Client: The target is the HEPN domain-containing protein from Thermocladium: MVRCELEYVNAVRSKIGFDVPPIEEEGTMDEENCFAYAGIYLLGDIYVVYMKDEERVCIEEASTIDEAREVAKRFVKSIC

The starting antibody Fv, numbered sequentially along each chain, is: VH: EVQLQESGPSLVKPSQTLSLTCSVTGDSRSYKAMSWIRKFPGNKLEYMGYILLLGTTYYHPSLKSRISITRDTSKNQHYLQLSSVTTEDTATYYCANYYLEYWGEGTLVTVSA VL: DIVLTQSPATLSVTPGDSVSLSCRASQSVGSYLHWYQQKSHESPRLLIKYASELVSGIPSRFSGSGSGTDFTLSINSVETEDFGMYFCQQTYSDPPTFGGGTKLEIK

Consultant: All structures and binding effects here are computational predictions, with no experimental measurements behind them.

Client: The first round is VH L54I, in CDR-H2. The leucine rests against target L43, I46 and E61, and its backbone hydrogen-bonds to E61. What happens?

Consultant: The mutant is expected to be a much weaker binder, so the starting design remains the reference. No reliable bound arrangement emerges. Isoleucine is just as hydrophobic but branches nearer the backbone, which may fit poorly against this target strand surface.

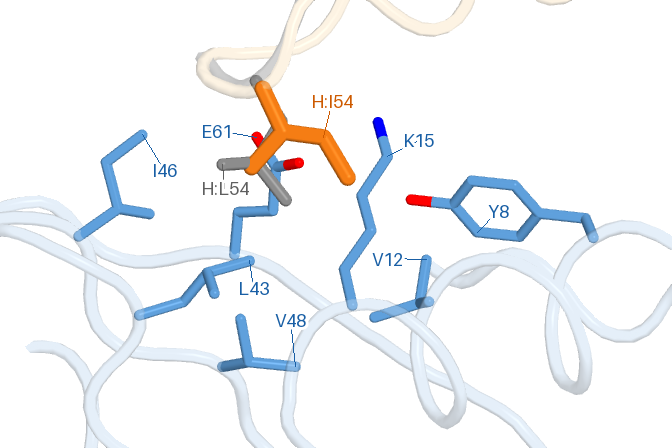
VH L54I is shown near target L43, I46 and E61, with the old side chain gray, the new one orange and target residues blue. The close-ups each come from a single predicted structure, whose polar contacts are dashed; the text goes by what most predictions agree on, which may be fewer bonds.

Client: What about VH Y99R, in CDR-H3? The tyrosine hydrogen-bonds to target E60 and to the backbone of E61.

Consultant: That is predicted to boost binding, and it joins the reference. Arginine keeps the bond to the E61 backbone, forms salt bridges with target E60 and E67, and lies against E67. A long, positive side chain probably suits this acidic patch better than a neutral hydroxyl does.

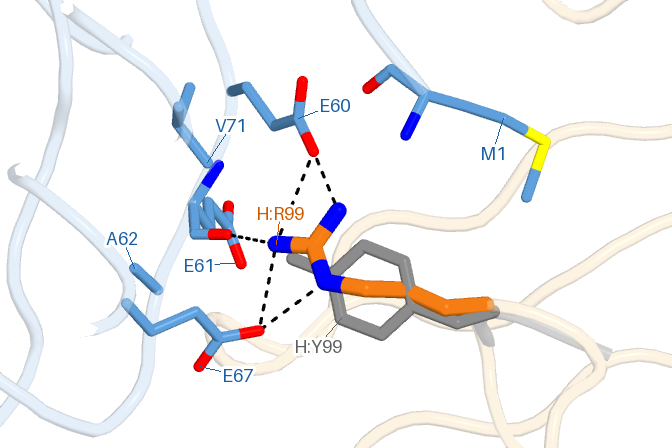
VH Y99R is shown with target E60, E61 and E67.

Client: VH R29, in CDR-H1, has no lasting contact with the target. How does R29K fare?

Consultant: The change is predicted to be neutral, and R29 stays. Lysine only grazes target S63. Exchanging one positive residue for another at the edge of the interface seems to matter little.

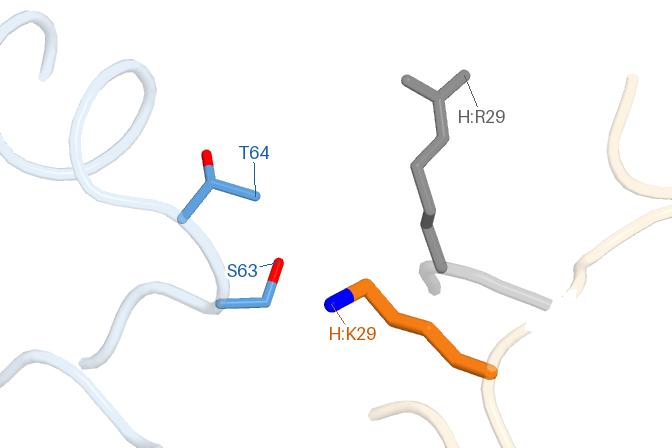
VH R29K is shown near target S63 and T64, with the old binder laid onto the new pose.

Client: And VL Y92F, in CDR-L3? The tyrosine lies against target R56 and hydrogen-bonds to it through both backbone and side chain.

Consultant: Binding is expected to be about the same, so the reference keeps tyrosine. Phenylalanine loses the side-chain bond but retains the packing and the backbone bond, while VH Y58 gains contact with target E5. The hydroxyl appears dispensable.

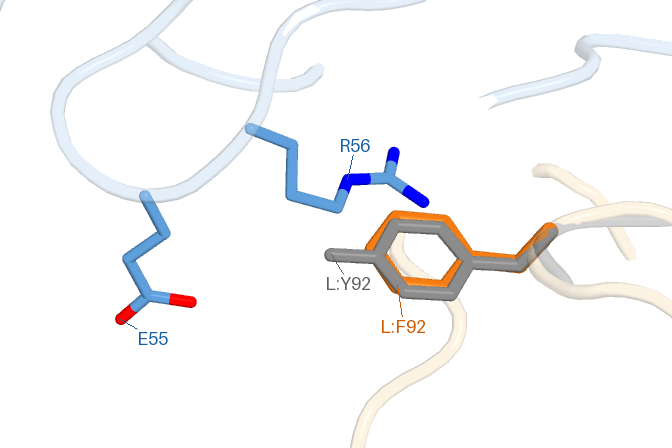
VL Y92F is shown with target E55 and R56.

Client: In CDR-L1, VL Y32 sits against target V2 and F75. What does Y32I do?

Consultant: It is predicted to diminish binding sharply and is set aside. The complex has no dependable pose, so there are no new contacts to describe. Perhaps the shorter, branched isoleucine cannot cover those hydrophobic residues as a broad ring does.

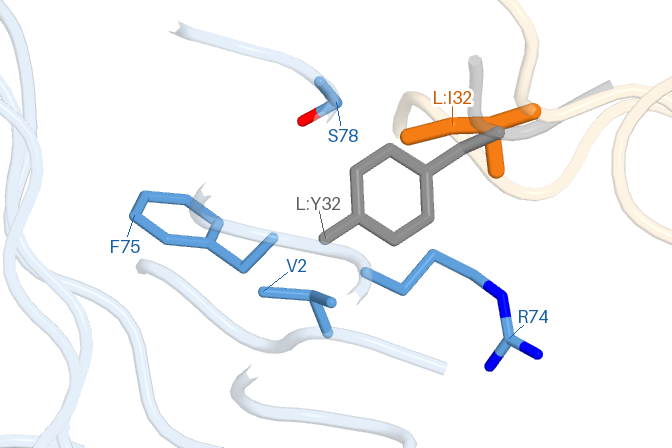
VL Y32I is shown with target V2, R74, F75 and S78.

Client: Next is VH Y98Q, in CDR-H3. The tyrosine presses on target M1 and hydrogen-bonds to its backbone.

Consultant: This mutation is predicted to be beneficial and is carried forward alongside VH R99. Glutamine gives up M1 and bonds to the backbone of target E61 instead. Its slim, flexible amide may be better placed to pair with that strand than the bulky tyrosine is.

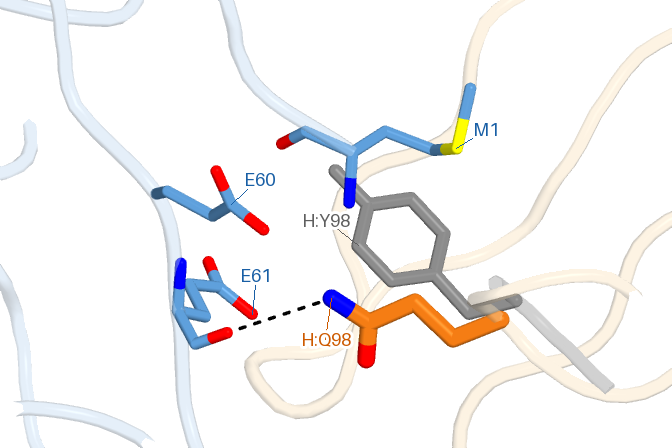
VH Y98Q is shown with target M1, E60 and E61.

Client: VH Y58, in CDR-H2, only brushes target R3 at this point. What about Y58K?

Consultant: Expect a weaker binder from this prediction; the reference keeps Y58. Lysine forms a salt bridge with target E5, but it also lies against R3, bringing positive charges together. Repulsion, loss of the ring, or both may outweigh the new pairing.

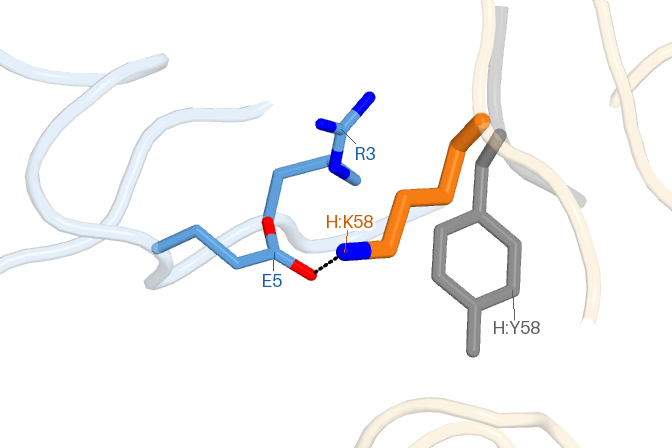
VH Y58K is shown with target R3 and E5.

Client: Also in CDR-H2, VH Y50 rests on target M1 and R3. How does Y50R turn out?

Consultant: The mutant is expected to be a stronger binder and becomes the reference. Arginine still touches M1, though its charge sits near R3. VH T57 gains a backbone hydrogen bond to R3, and VH Y58 meets target E5.

Meanwhile, VH T56 leaves target Y8, VL Y92 loses its side-chain bond to target R56, and VL D94 loses its salt bridge with R3. These mixed changes offer no clear explanation, though the rearrangement may matter more than arginine's own contacts.

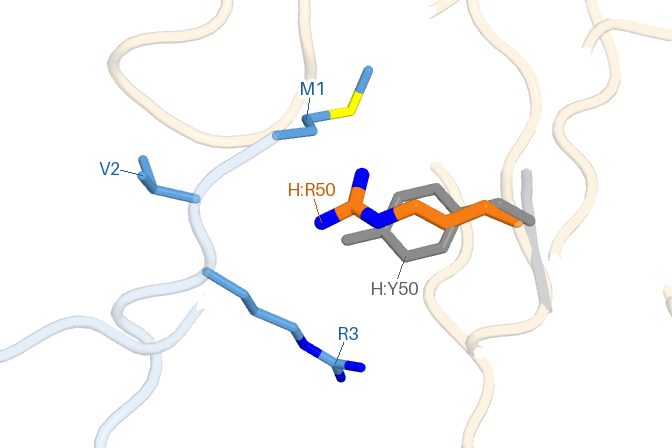
VH Y50R is shown with target M1, V2 and R3.

Client: What of VH L52Y, in the same loop? The leucine contacts target Y8 and E61.

Consultant: It is predicted to be deleterious, so leucine stays. Tyrosine touches R3 and E61 in place of Y8 and E61. VH R50 is no longer close to R3, and VH Y58 loses its packing on R3 and E5. The larger ring may crowd this area and disturb its neighbors.

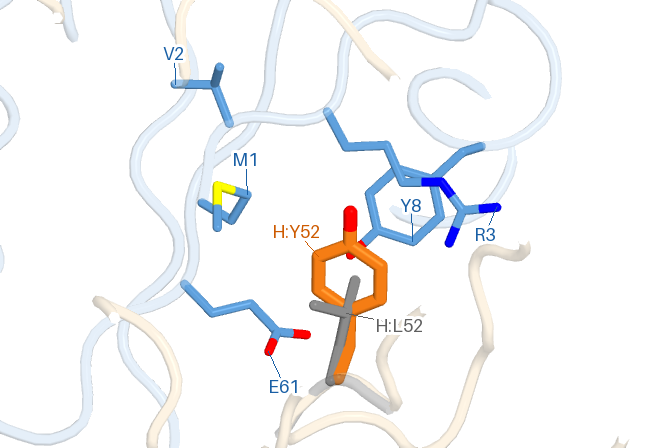
VH L52Y is shown with target R3, Y8 and E61.

Client: VH R50 touches target M1, with its charge close to R3. What happens with R50F?

Consultant: Phenylalanine is predicted to diminish binding, and the reference retains arginine. The ring lies on M1 and R3, as the original tyrosine does. VH T56 regains target Y8 and VL D94 regains its salt bridge, but the VH T57 backbone bond to R3 disappears. In this setting, a ring seems to favor the earlier arrangement, and removing the like charge does not compensate.

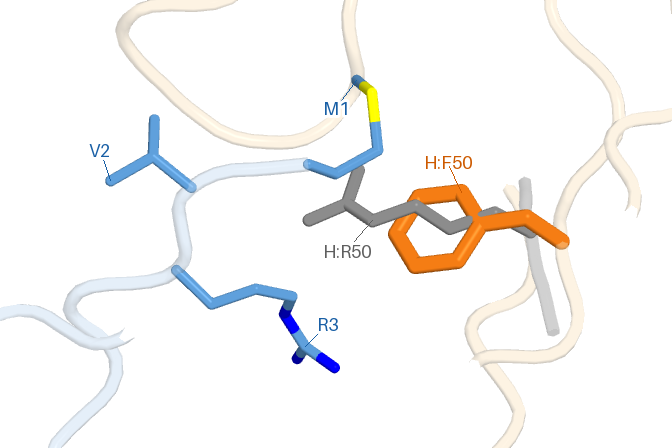
VH R50F is shown with target M1, V2 and R3.

Client: How about VH L52G? The leucine there still sits against target Y8 and E61.

Consultant: Glycine is predicted to boost binding, and it enters the reference. It makes only faint contact with E61, so added packing is not the explanation. Given the tyrosine result, bulk may be a burden here, and glycine may give CDR-H2 room or backbone freedom to settle.

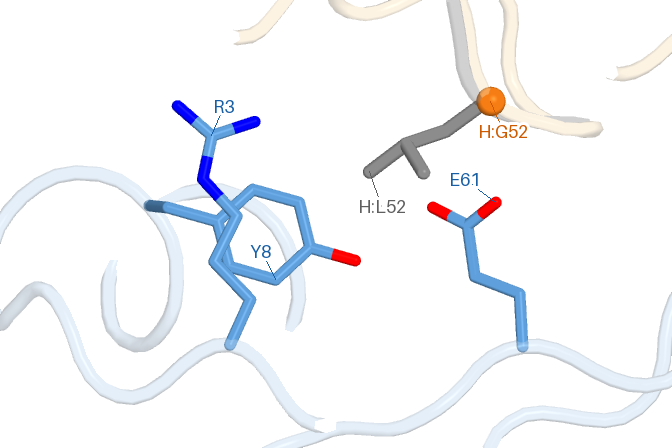
VH L52G is shown with target R3, Y8 and E61.

Client: VH Y58 now lies against target R3 and E5. What does Y58G do?

Consultant: That gives what is expected to be a weaker binder, so Y58 remains. Glycine scarcely reaches R3. VH R50 shifts its packing from target M1 to R3, and VL D94 comes against E5. Since lysine also falls short, the tyrosine ring probably provides a useful surface for this target loop.

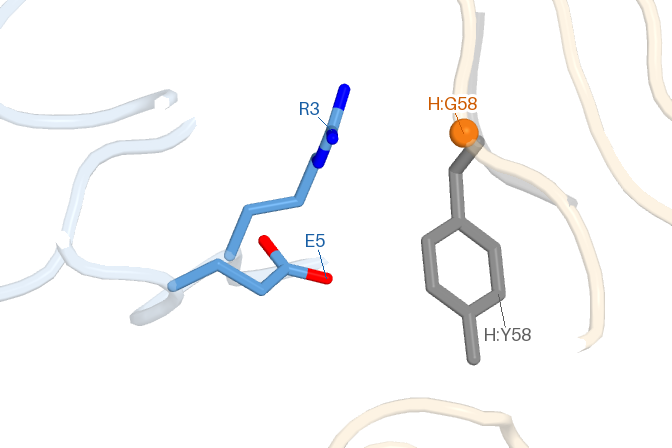
VH Y58G is shown with target R3 and E5.

Client: And VH R50Y, restoring the starting residue with VH G52 in place? Arginine still contacts target M1 and sits near R3.

Consultant: The reversal is predicted to be neutral, and arginine is kept. Tyrosine packs against target R3 and Y8 and hydrogen-bonds to E61. VH Y47 now touches and bonds to R3, and the VH L54 backbone bonds to target K15. However, VH L53 loses target S63, and L54 loses its packing on V12 and E61.

The space opened at VH 52 may let tyrosine find a different, comparable fit. Arginine's predicted advantage thus appears to depend on its neighbors.

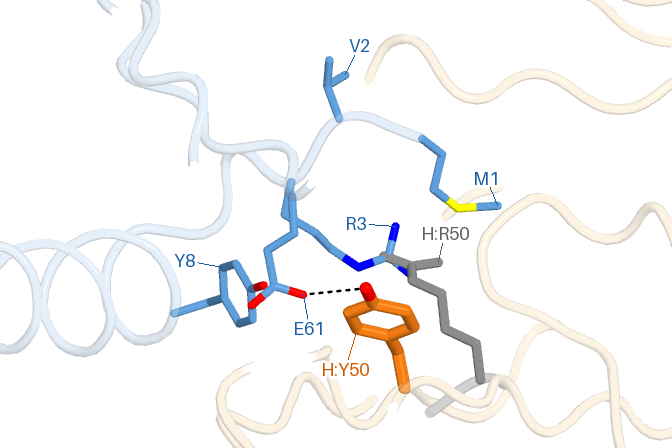
VH R50Y is shown with target M1, R3, Y8 and E61.

Client: VL S31, in CDR-L1, just skims target S78. What about S31A?

Consultant: No real change in binding is predicted, and serine stays. Alanine makes no persistent target contact, which suggests that the serine's light touch contributes little.

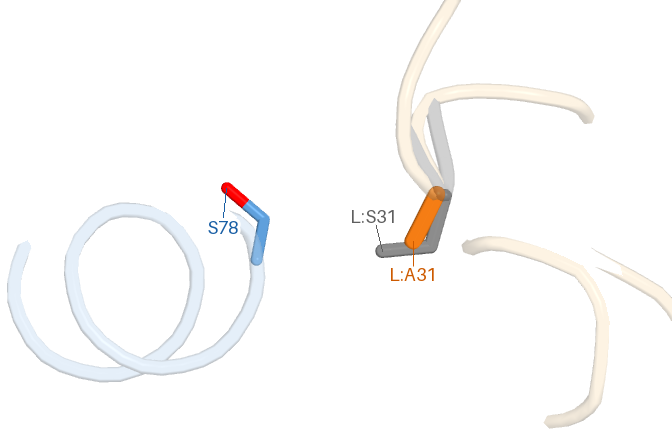
VL S31A is shown with target S78.

Client: In CDR-L2, VL Y50 rests against R74 on a target helix. How does Y50I fare?

Consultant: It is predicted to be strongly deleterious and is not kept. Isoleucine still touches R74, while VH L100 loses contact with target M1. An aromatic face can interact favorably with arginine's flat, charged end in a way isoleucine cannot. That may contribute, although the contacts alone do not account for so large an effect.

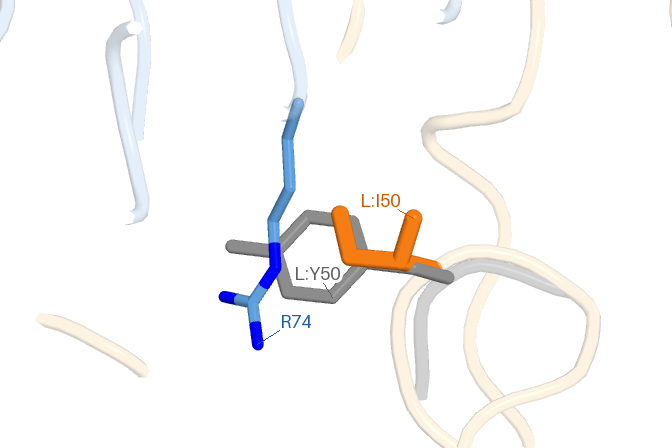
VL Y50I is shown with target R74.

Client: VL T91, in CDR-L3, packs against target M1. What does T91V do?

Consultant: Valine is predicted to diminish binding, leaving the reference unchanged. It has nearly the same shape and still touches M1, so the contacts do not explain the result. Threonine's hydroxyl may support the local structure or suit a partly polar setting.

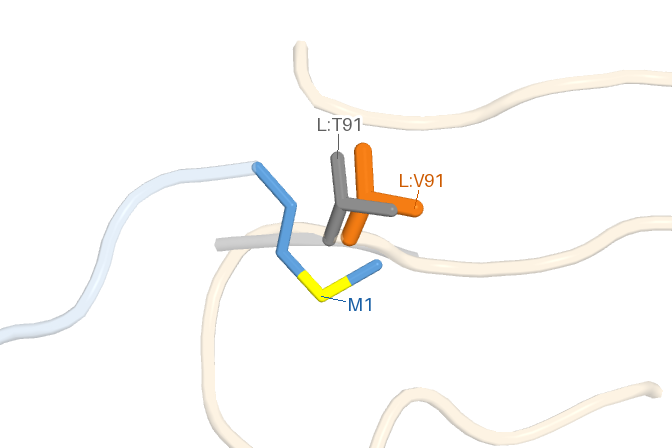
VL T91V is shown with target M1.

Client: Which design is best overall?

Consultant: The one carrying VH Y50R, L52G, Y98Q and Y99R, with VL unchanged. Its interface is confidently modelled, and it is expected to be a much stronger binder than the starting design.

Its sequence is: VH: EVQLQESGPSLVKPSQTLSLTCSVTGDSRSYKAMSWIRKFPGNKLEYMGRIGLLGTTYYHPSLKSRISITRDTSKNQHYLQLSSVTTEDTATYYCANQRLEYWGEGTLVTVSA VL: DIVLTQSPATLSVTPGDSVSLSCRASQSVGSYLHWYQQKSHESPRLLIKYASELVSGIPSRFSGSGSGTDFTLSINSVETEDFGMYFCQQTYSDPPTFGGGTKLEIK

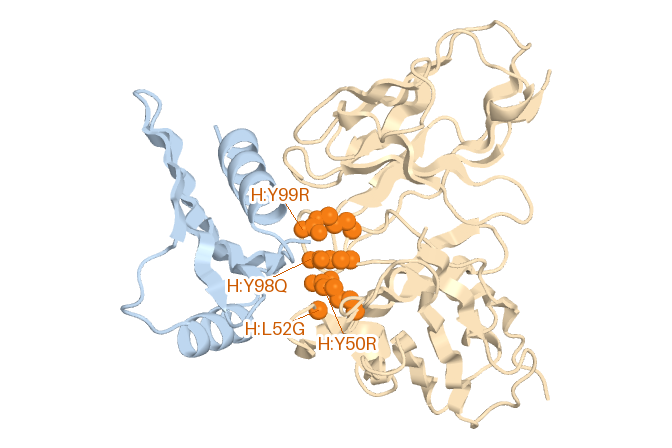
The whole final complex is shown with the target pale blue, the binder pale orange and side chains that differ from the start as orange spheres.

Client: So what does this target want from a binder?

Consultant: The predictions favor a positive side chain at VH 99 to meet target E60 and E67, and a slim polar one at VH 98 to bond with the E61 backbone. VH L53 and L54 add backbone bonds to E61 and cover the hydrophobic surface around target I46. Leucine is strongly preferred to isoleucine at VH 54, and glycine to leucine or tyrosine at VH 52. With that glycine present, VH 50 accepts arginine or tyrosine.

Aromatic rings are favored at VL 32 against target V2, at VL 50 against target R74, and at VH 58 against target R3 and E5. VL E53 adds a salt bridge to R74, though it is never varied. Target M1 nestles among VH Y47, R50 and L100 and VL T91 and P96, with threonine preferred to valine at VL 91.

The modelled results argue against isoleucine in place of those VL rings, bulk at VH 52, and lysine or glycine at VH 58. Conservative changes at VH 29, VL 31 and VL 92 are predicted to make little difference.